# Editing a nanobody against ribonuclease VapC

The target was ribonuclease VapC from Caldilineaceae.

Target sequence: MTCYLLDVNLLLALADPMHVHHDRAHRWYGMTGQHAWATCPITENGFVRVASHPQYPNRPGDSAAVLGLLRQFCAHSGHVFWADDASLRTILTPNAVFTHNHVTDVYLLGLAAAHGGKLATLDQHISVSSVANGESAIEVLVV

Starting nanobody, numbered sequentially along the chain: DVQLVESGGGLVQPGGSLRLSCAASESIANVFNLAWYRQGPGEQRELVAVITLGGTIKYADSVKGRFTISRDNAKNMVYLLMSNLRPEDTAVYYCNRGSPAPWGQGTQVTVSS

Structure prediction before any mutation:
Amino acid sequence: MTCYLLDVNLLLALADPMHVHHDRAHRWYGMTGQHAWATCPITENGFVRVASHPQYPNRPGDSAAVLGLLRQFCAHSGHVFWADDASLRTILTPNAVFTHNHVTDVYLLGLAAAHGGKLATLDQHISVSSVANGESAIEVLVV
Amino acid sequence: DVQLVESGGGLVQPGGSLRLSCAASESIANVFNLAWYRQGPGEQRELVAVITLGGTIKYADSVKGRFTISRDNAKNMVYLLMSNLRPEDTAVYYCNRGSPAPWGQGTQVTVSS
């Protein structure tokens, strides 16, 4: 069974029924993702930081409230925690090319590959060639 | 940790009305988005309506104009008033905070003549 590391944007889309991509994310989660999915320190910290931002649309609450929400999500029977136990220095291919604004995405892809799972994302532009076996370690949610 | 319990389902004729209730185990004044979902026979669970902490509301296209979501923070209740019910509205209805949160038992709504 494939375990999916959910990136921050996908976590937000699932958590927030007002999110423009909620229906797509929710459908994928119901069909596929709910059976085995992961968070890591980067995605957990990122979720709390973004969702608690004072300017987040329909802000769910302060950082303490959002952390409580994360705890409820991570109590789901399909959830597993992955440590950030890979280094950016070791997961990249020798000829990796990626932009500064995709560094975290490439790292998460490499982490998912190292755990034998897949990165689940809404972003079609992640540089999969920067990670060994990156093409087989990604799940891009489509309409 | 807020538990949400659905009630108010039943058998109703097409064109009829029904009010679903969602009782929270604690104050919902700090519960962010409260939403109704439904799951028809052989279908995936789908969002029906959401009401945010700030009072913003969204409906699925299939229920706009027929369903009304509301919340009563003083009573720790969320409601779904369903009007002009159709056979395709037959489903188990669930109240939840968002997709990854644990799901309750739901309440069955059956629309048939």
């Amino acid at each position: 069974m494939t375990c999916y590391l959910l990136d921050v944007n996908l976590l937000l889309a699932l958590a927030d029924p007002m999110h423009v991509h909620h229906d797509r994310a929710h459908r994928w989660y119901g069909m596929t993702g709910q059976h085995a999915w992961a968070t890591c320190p980067i995605t957990e910290n990122g979720f709390v930081r973004v969702a608690s931002h004072p300017q987040y649309p329909n802000r769910p609450g302060d950082s303490a409230a959002v952390l409580g929400l994360l705890r409820q999500f991570c109590a789901h029977s399909g959830h597993v925690f992955w440590a950030d136990d890979a280094s950016l220095r070791t997961i990249l291919t020798p000829n990796a090319v990626f932009t500064h604004n995709h560094v975290t995405d490439v790292y998460l892809l490499g982490l998912a590959a190292a755990h034998g799972g897949k990165l689940a994302t809404l972003d079609q532009h992640i540089s999969v060639s920067s990670v060994a076996n990156g093409e087989s370690a990604i799940e891009v949610l489509v309409v | 940790d807020v538990q949400l319990v659905e009630s108010g389902g039943g058998l109703v004729q097409p064109g009829g009305s029904l009010r679903l209730s969602c009782a929270a185990s604690e104050s919902i004044a700090n519960v962010f988005n409260l939403a109704w979902y439904r799951q028809g026979p052989g279908e995936q669970r789908e969002l029906v309506a959401v009401i945010t902490l700030g009072g913003t509301i969204k409906y699925a296209d299939s229920v706009k104009g027929r369903f009304t979501i509301s919340r009563d923070n003083a009573k720790n209740m969320v409601y779904l008033l369903m009007s002009n019910l159709r056979p395709e509205d037959t489903a188990v209805y669930y109240c939840n905070r968002g997709s990854p949160a644990p799901w309750g038992q739901g309440t069955q709504v059956t629309v048939s003549s």

Nothing here was tested at the bench, so every structure and every change in binding is a computed prediction.

## Design 1: F32V, V50S, K58R, A101K

With F32V, V50S, K58R and A101K, the nanobody scored far below the start. Originally, its F32 in CDR1 rested on target P60, and A101 in CDR3 on target F73. In CDR2, V50 covered target P17 and M18, while K58 hydrogen-bonded to the backbone of target P17. The variant had no reliable pose, so the loss could not be traced to any one edit.

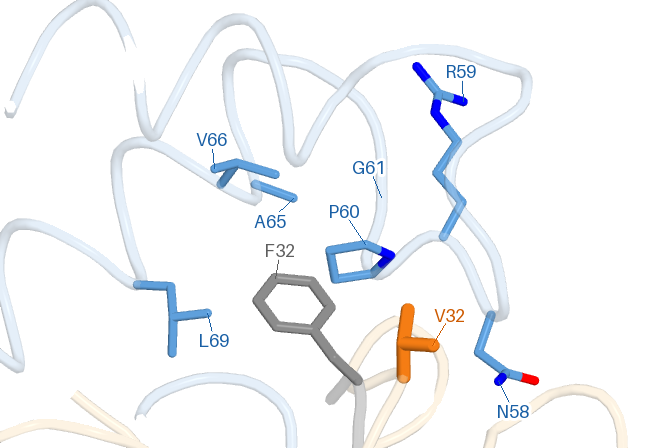
F32V overlaid on the earlier pose near target N58, R59 and P60, with the old side chain gray, the new one orange and target residues blue. Dashes in these pictures mark polar contacts in a single prediction; the text counts only contacts that most of the models share.

## Design 2: N33L, V50P, T52N, G98D

Predicted binding was much weaker after N33L, V50P, T52N and G98D. The binder's N33 and V50 had sat against target P17, T52 against target M18 and N58, and G98 had grazed target L14 and A15. Proline can disrupt a strand, and aspartate is costly to bury, but without a dependable pose these remained guesses.

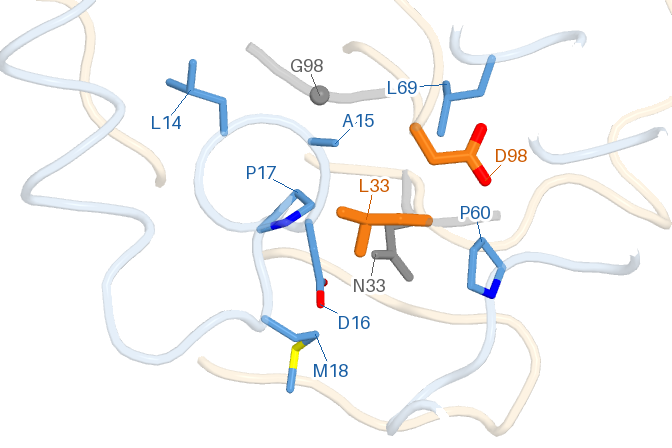
N33L and G98D overlaid on the earlier pose, with target L14, A15, P17 and M18.

## Design 3: T52I

T52I, in CDR2, ranked lower than the start. Threonine had touched target M18 and N58, whereas isoleucine kept only M18, and the binder's T56 lost its hydrogen bond to target N58. A purely nonpolar side chain may have been a poorer neighbor for that asparagine.

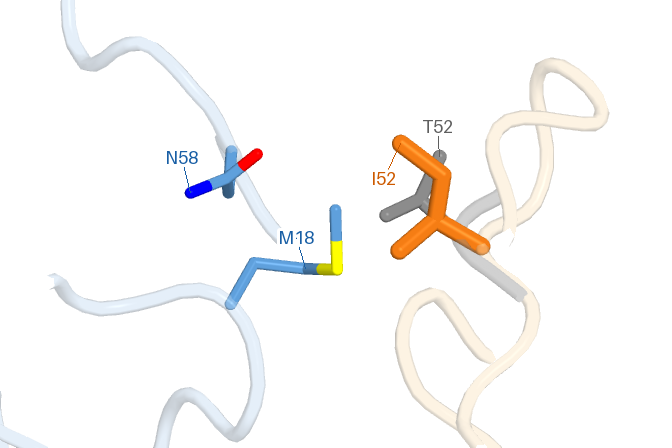
T52I beside target M18 and N58.

## Design 4: A35L, V50T, T52S, S99F

Together, A35L, V50T, T52S and S99F were expected to reduce affinity. In CDR3, S99 had hydrogen-bonded to target H26 and, backbone to backbone, to target L14. Phenylalanine traded those bonds for a hydrophobic pocket formed by target L6, L11, L14, Y29, W37 and F73, and the pose shifted. The binder's L35 and T50 still touched target P17, but positions 50 and 52 let go of target M18. The new packing apparently did not repay the combined losses.

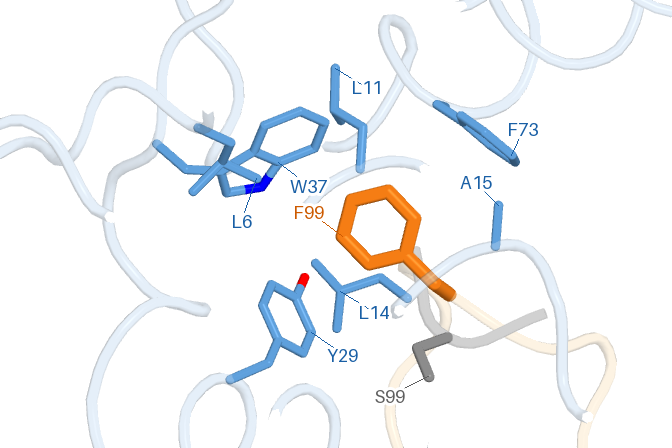
S99F among target L6, L11, L14, Y29, W37 and F73.

## Design 5: S99T

The single edit S99T scored below the start. Threonine retained a hydroxyl, yet it lost serine's hydrogen bonds to target L14 and H26 and made no stable contact of its own. The binder's A101 also slipped off target F73. The added methyl group probably made it harder for the loop to sit as before.

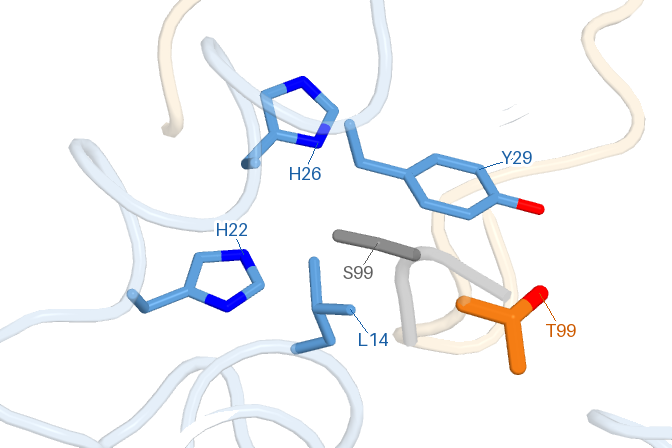
S99T with target L14, H22, H26 and Y29.

## Design 6: F32N

F32N was expected to enhance affinity, and it became the working design. Phenylalanine had simply leaned on target P60. Asparagine kept that contact and added hydrogen bonds to the backbone of target N58 and R59, and to the N58 side chain. The binder's N33 also bonded to target N58, while T56 stopped doing so. An amide can both donate and accept hydrogen bonds, which likely suited the polar groups exposed along this target loop.

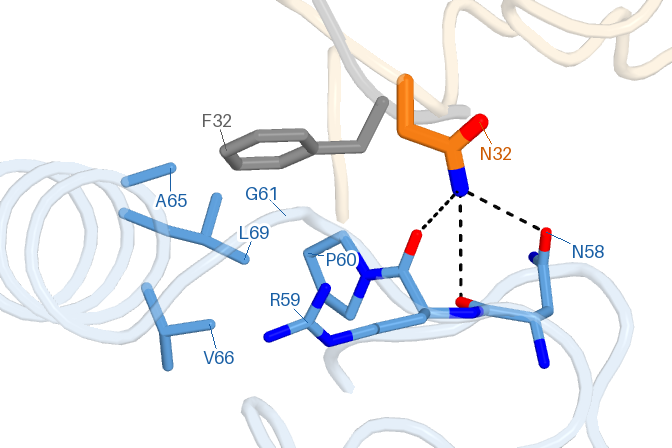
F32N beside target N58, R59 and P60.

## Design 7: S99Q

S99Q ranked lower than the working design. Glutamine only brushed target A15, giving up serine's bonds to target L14 and H26. Nearby, the binder's R97 lost its packing on target L69 and its hydrogen bond to target Q72. Polarity alone seemed insufficient here, and serine's short reach probably mattered too.

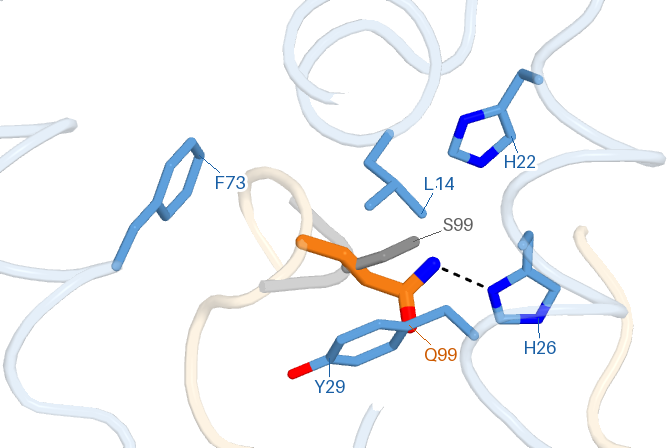
S99Q with target L14, H22, H26, Y29 and F73.

## Design 8: N30I

Predicted binding was weaker with N30I in CDR1. Both the old and new side chains merely grazed target P60, so direct contacts did not explain the result. Some packing disappeared elsewhere, including that of binder T56 on target M18.

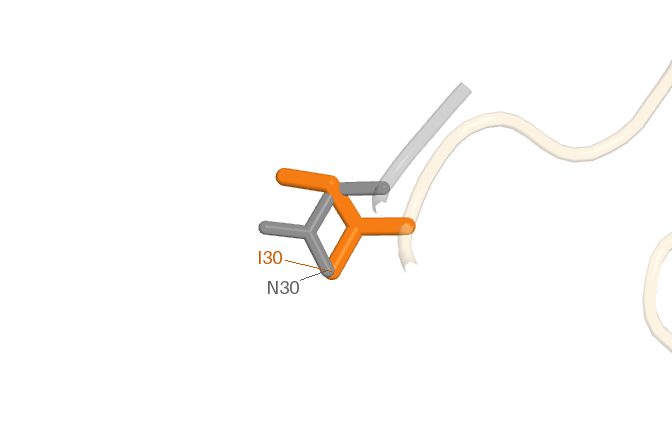
N30I, with no target residue close enough to be drawn.

## Design 9: N33M

N33M, also in CDR1, scored below the working design. Asparagine had touched target P17 and hydrogen-bonded to target N58. Methionine lay across target D16, P17 and N58 but could not supply that bond, and the binder's N32 lost its bond to the N58 side chain as well. This polar spot appeared to value hydrogen bonding over added bulk.

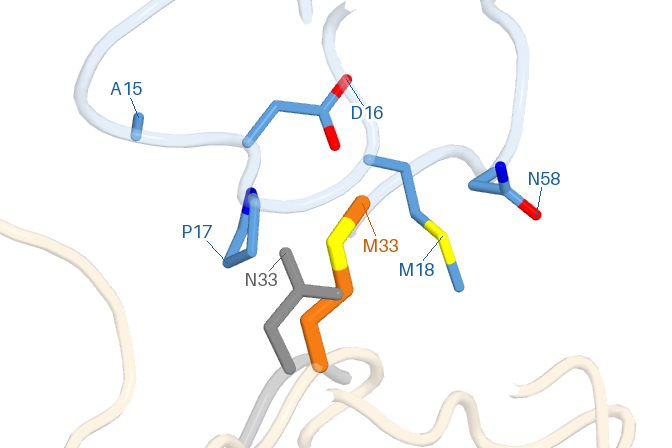
N33M near target D16, P17 and N58.

## Design 10: P100L

P100L, in CDR3, ranked higher and was carried forward alongside F32N. Proline had contacted target L14, W37 and F73, and leucine extended this to target Y29. The binder's S99 kept its bonds and gained another to the backbone of target L14. A longer nonpolar side chain plausibly filled more of the pocket while leaving the serine anchored.

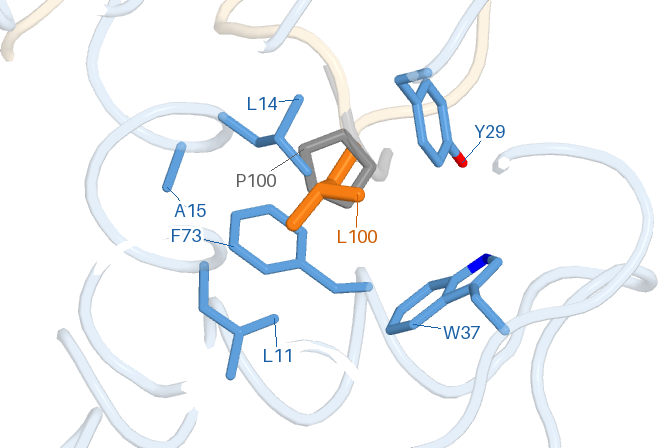
P100L among target L14, Y29, W37 and F73.

## Design 11: A35Y, V50K, G98D, S99T

Combining A35Y, V50K, G98D and S99T put the variant far below the working design. The nanobody adopted a different pose. Lysine at 50 abandoned valine's contacts with target P17 and M18, and tyrosine at 35 found no lasting partner. The binder's D98 hydrogen-bonded to target H76, while T99 still bonded to target L14 and H26. A charge facing the nonpolar P17 and M18 patch may have hurt, though the edits could not be separated.

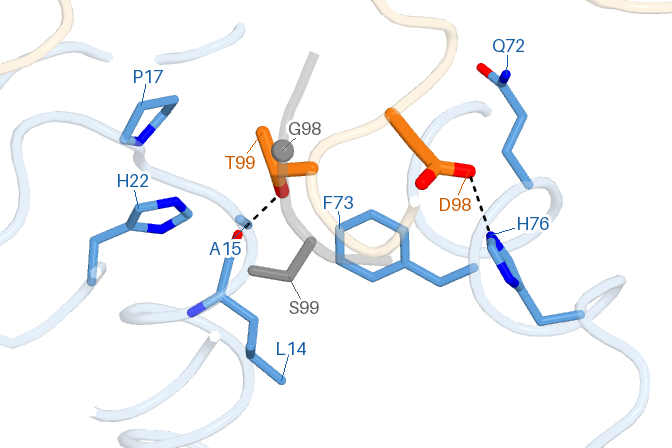
S99T and G98D with target L14, A15, P17, F73 and H76.

## Design 12: N32F, T56R, S99A, L100P

N32F, T56R, S99A and L100P were expected to reduce affinity sharply. This set undid both retained edits. Phenylalanine at 32 lay on the target's N58 to P60 loop without asparagine's hydrogen bonds, and proline at 100 lost target L14 and Y29. Alanine at 99 touched target Y29 but dropped serine's bonds. Arginine at 56 gained hydrogen bonds to target N58 and the P57 backbone, evidently too little to compensate.

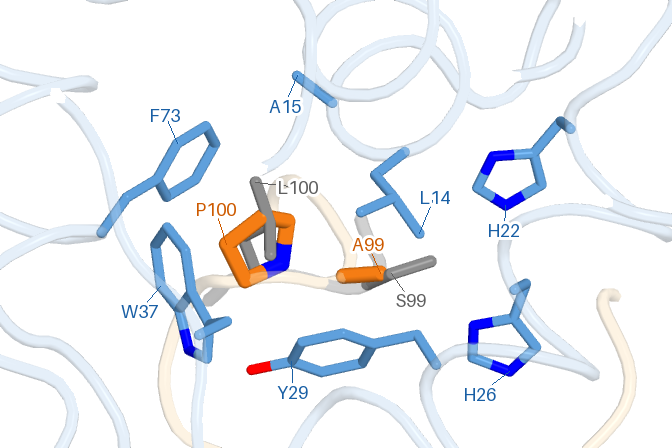
L100P and S99A with target L14, H26, Y29, W37 and F73.

## Design 13: T56R

On its own, T56R scored about level with the working design and was not kept. Threonine had skimmed target M18, and arginine only skimmed target M18 and N58, without the bonds seen in design 12. This CDR2 position seemed peripheral, so the previous drop probably came from the other edits.

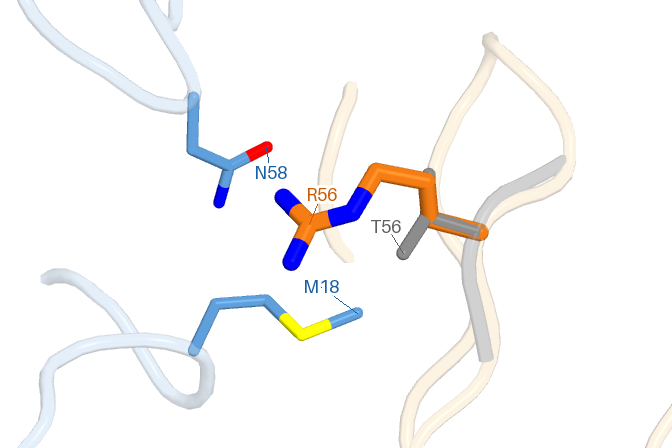
T56R near target M18 and N58.

## Design 14: L100A

L100A gave weaker predicted binding. Leucine had spanned target L14, Y29, W37 and F73, but alanine reached only F73. A lone methyl group presumably left much of the hydrophobic pocket empty.

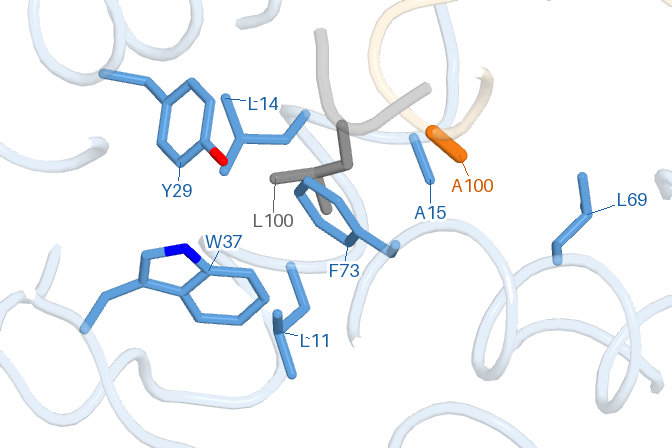
L100A with target L14, Y29, W37 and F73.

## Design 15: N33S, L34F, L100F, A101F

The variant carrying N33S, L34F, L100F and A101F scored above the working design and replaced it. Phenylalanine at 100 kept leucine's partners and added target L6, L11 and A15. At 101, where alanine had made only glancing contact, phenylalanine settled against target L69, Q72 and F73. Serine at 33 preserved the hydrogen bond to target N58 but lost target D16 and P17. Position 34 had no stable target contact before or after. Fuller hydrophobic packing by CDR3 was a plausible explanation, although no edit was tested alone.

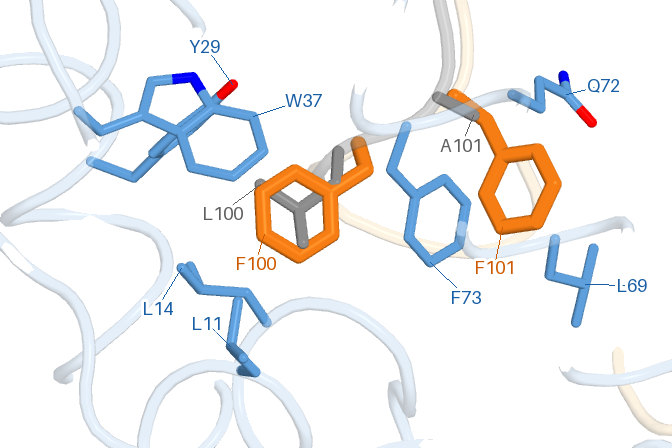
L100F and A101F among target L11, L14, Y29, W37, L69, Q72 and F73.

## Design 16: V50A, S99G, F100T, F101D

With V50A, S99G, F100T and F101D, the design ranked far lower. Threonine at 100 retained only target L14, Y29 and F73, and aspartate at 101 left target L69, Q72 and F73 for a hydrogen bond to target H76. Alanine at 50 lost target P17, while glycine at 99 still bonded to target L14 and H26 through its backbone. The loss of nonpolar packing likely drove the decline.

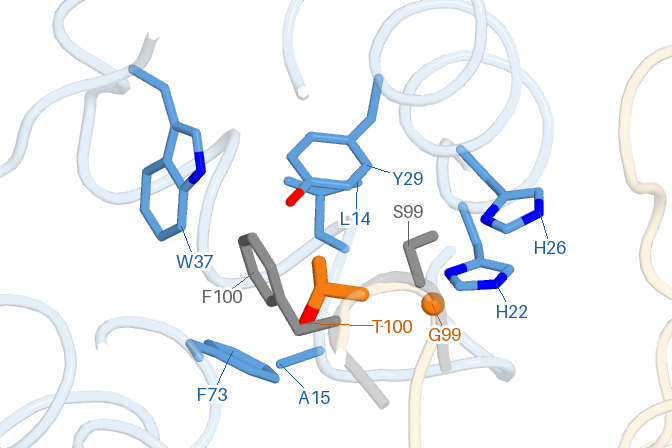
F100T and S99G with target L14, H26, Y29, W37 and F73.

## What the target wants

Design 15 was the best overall, ranking far above the start with a confidently predicted interface. Its net edits were F32N, N33S, L34F, P100F and A101F.

Final sequence: DVQLVESGGGLVQPGGSLRLSCAASESIANVNSFAWYRQGPGEQRELVAVITLGGTIKYADSVKGRFTISRDNAKNMVYLLMSNLRPEDTAVYYCNRGSFFPWGQGTQVTVSS

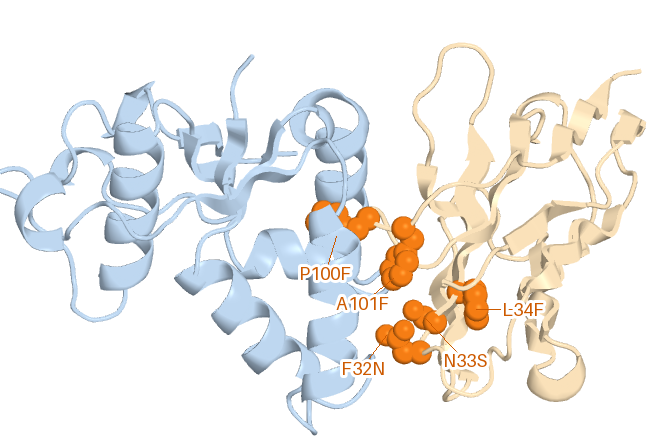
The whole final complex, with the target pale blue, the binder pale orange and side chains that differ from the start as orange spheres.

The predictions favored a large hydrophobic side chain at binder position 100, filling the pocket lined by target L6, L11, L14, A15, Y29, W37 and F73. Leucine outranked proline and alanine, and the best design paired phenylalanine there with another at 101, against target L69, Q72 and F73. Next door, they favored serine at 99, bonded to target L14 and H26. Every design that replaced it ranked lower.

At the target's N58 to P60 loop, the predictions preferred small hydrogen-bonding side chains: asparagine at binder position 32, and asparagine or serine at 33. The best design also kept V50, T52 and K58 around target P17 and M18. Its unedited framework contributed too, with Y37 and R45 hydrogen-bonded to target H22 and H26, respectively, and E46 in a salt bridge with target R27.

The modelled results argued against enlarging 99, shrinking 100, or putting nonpolar side chains at 32, 33 or 52. Replacing V50 or adding charge at 98 or 101 also looked unfavorable, though those edits were only tried alongside others.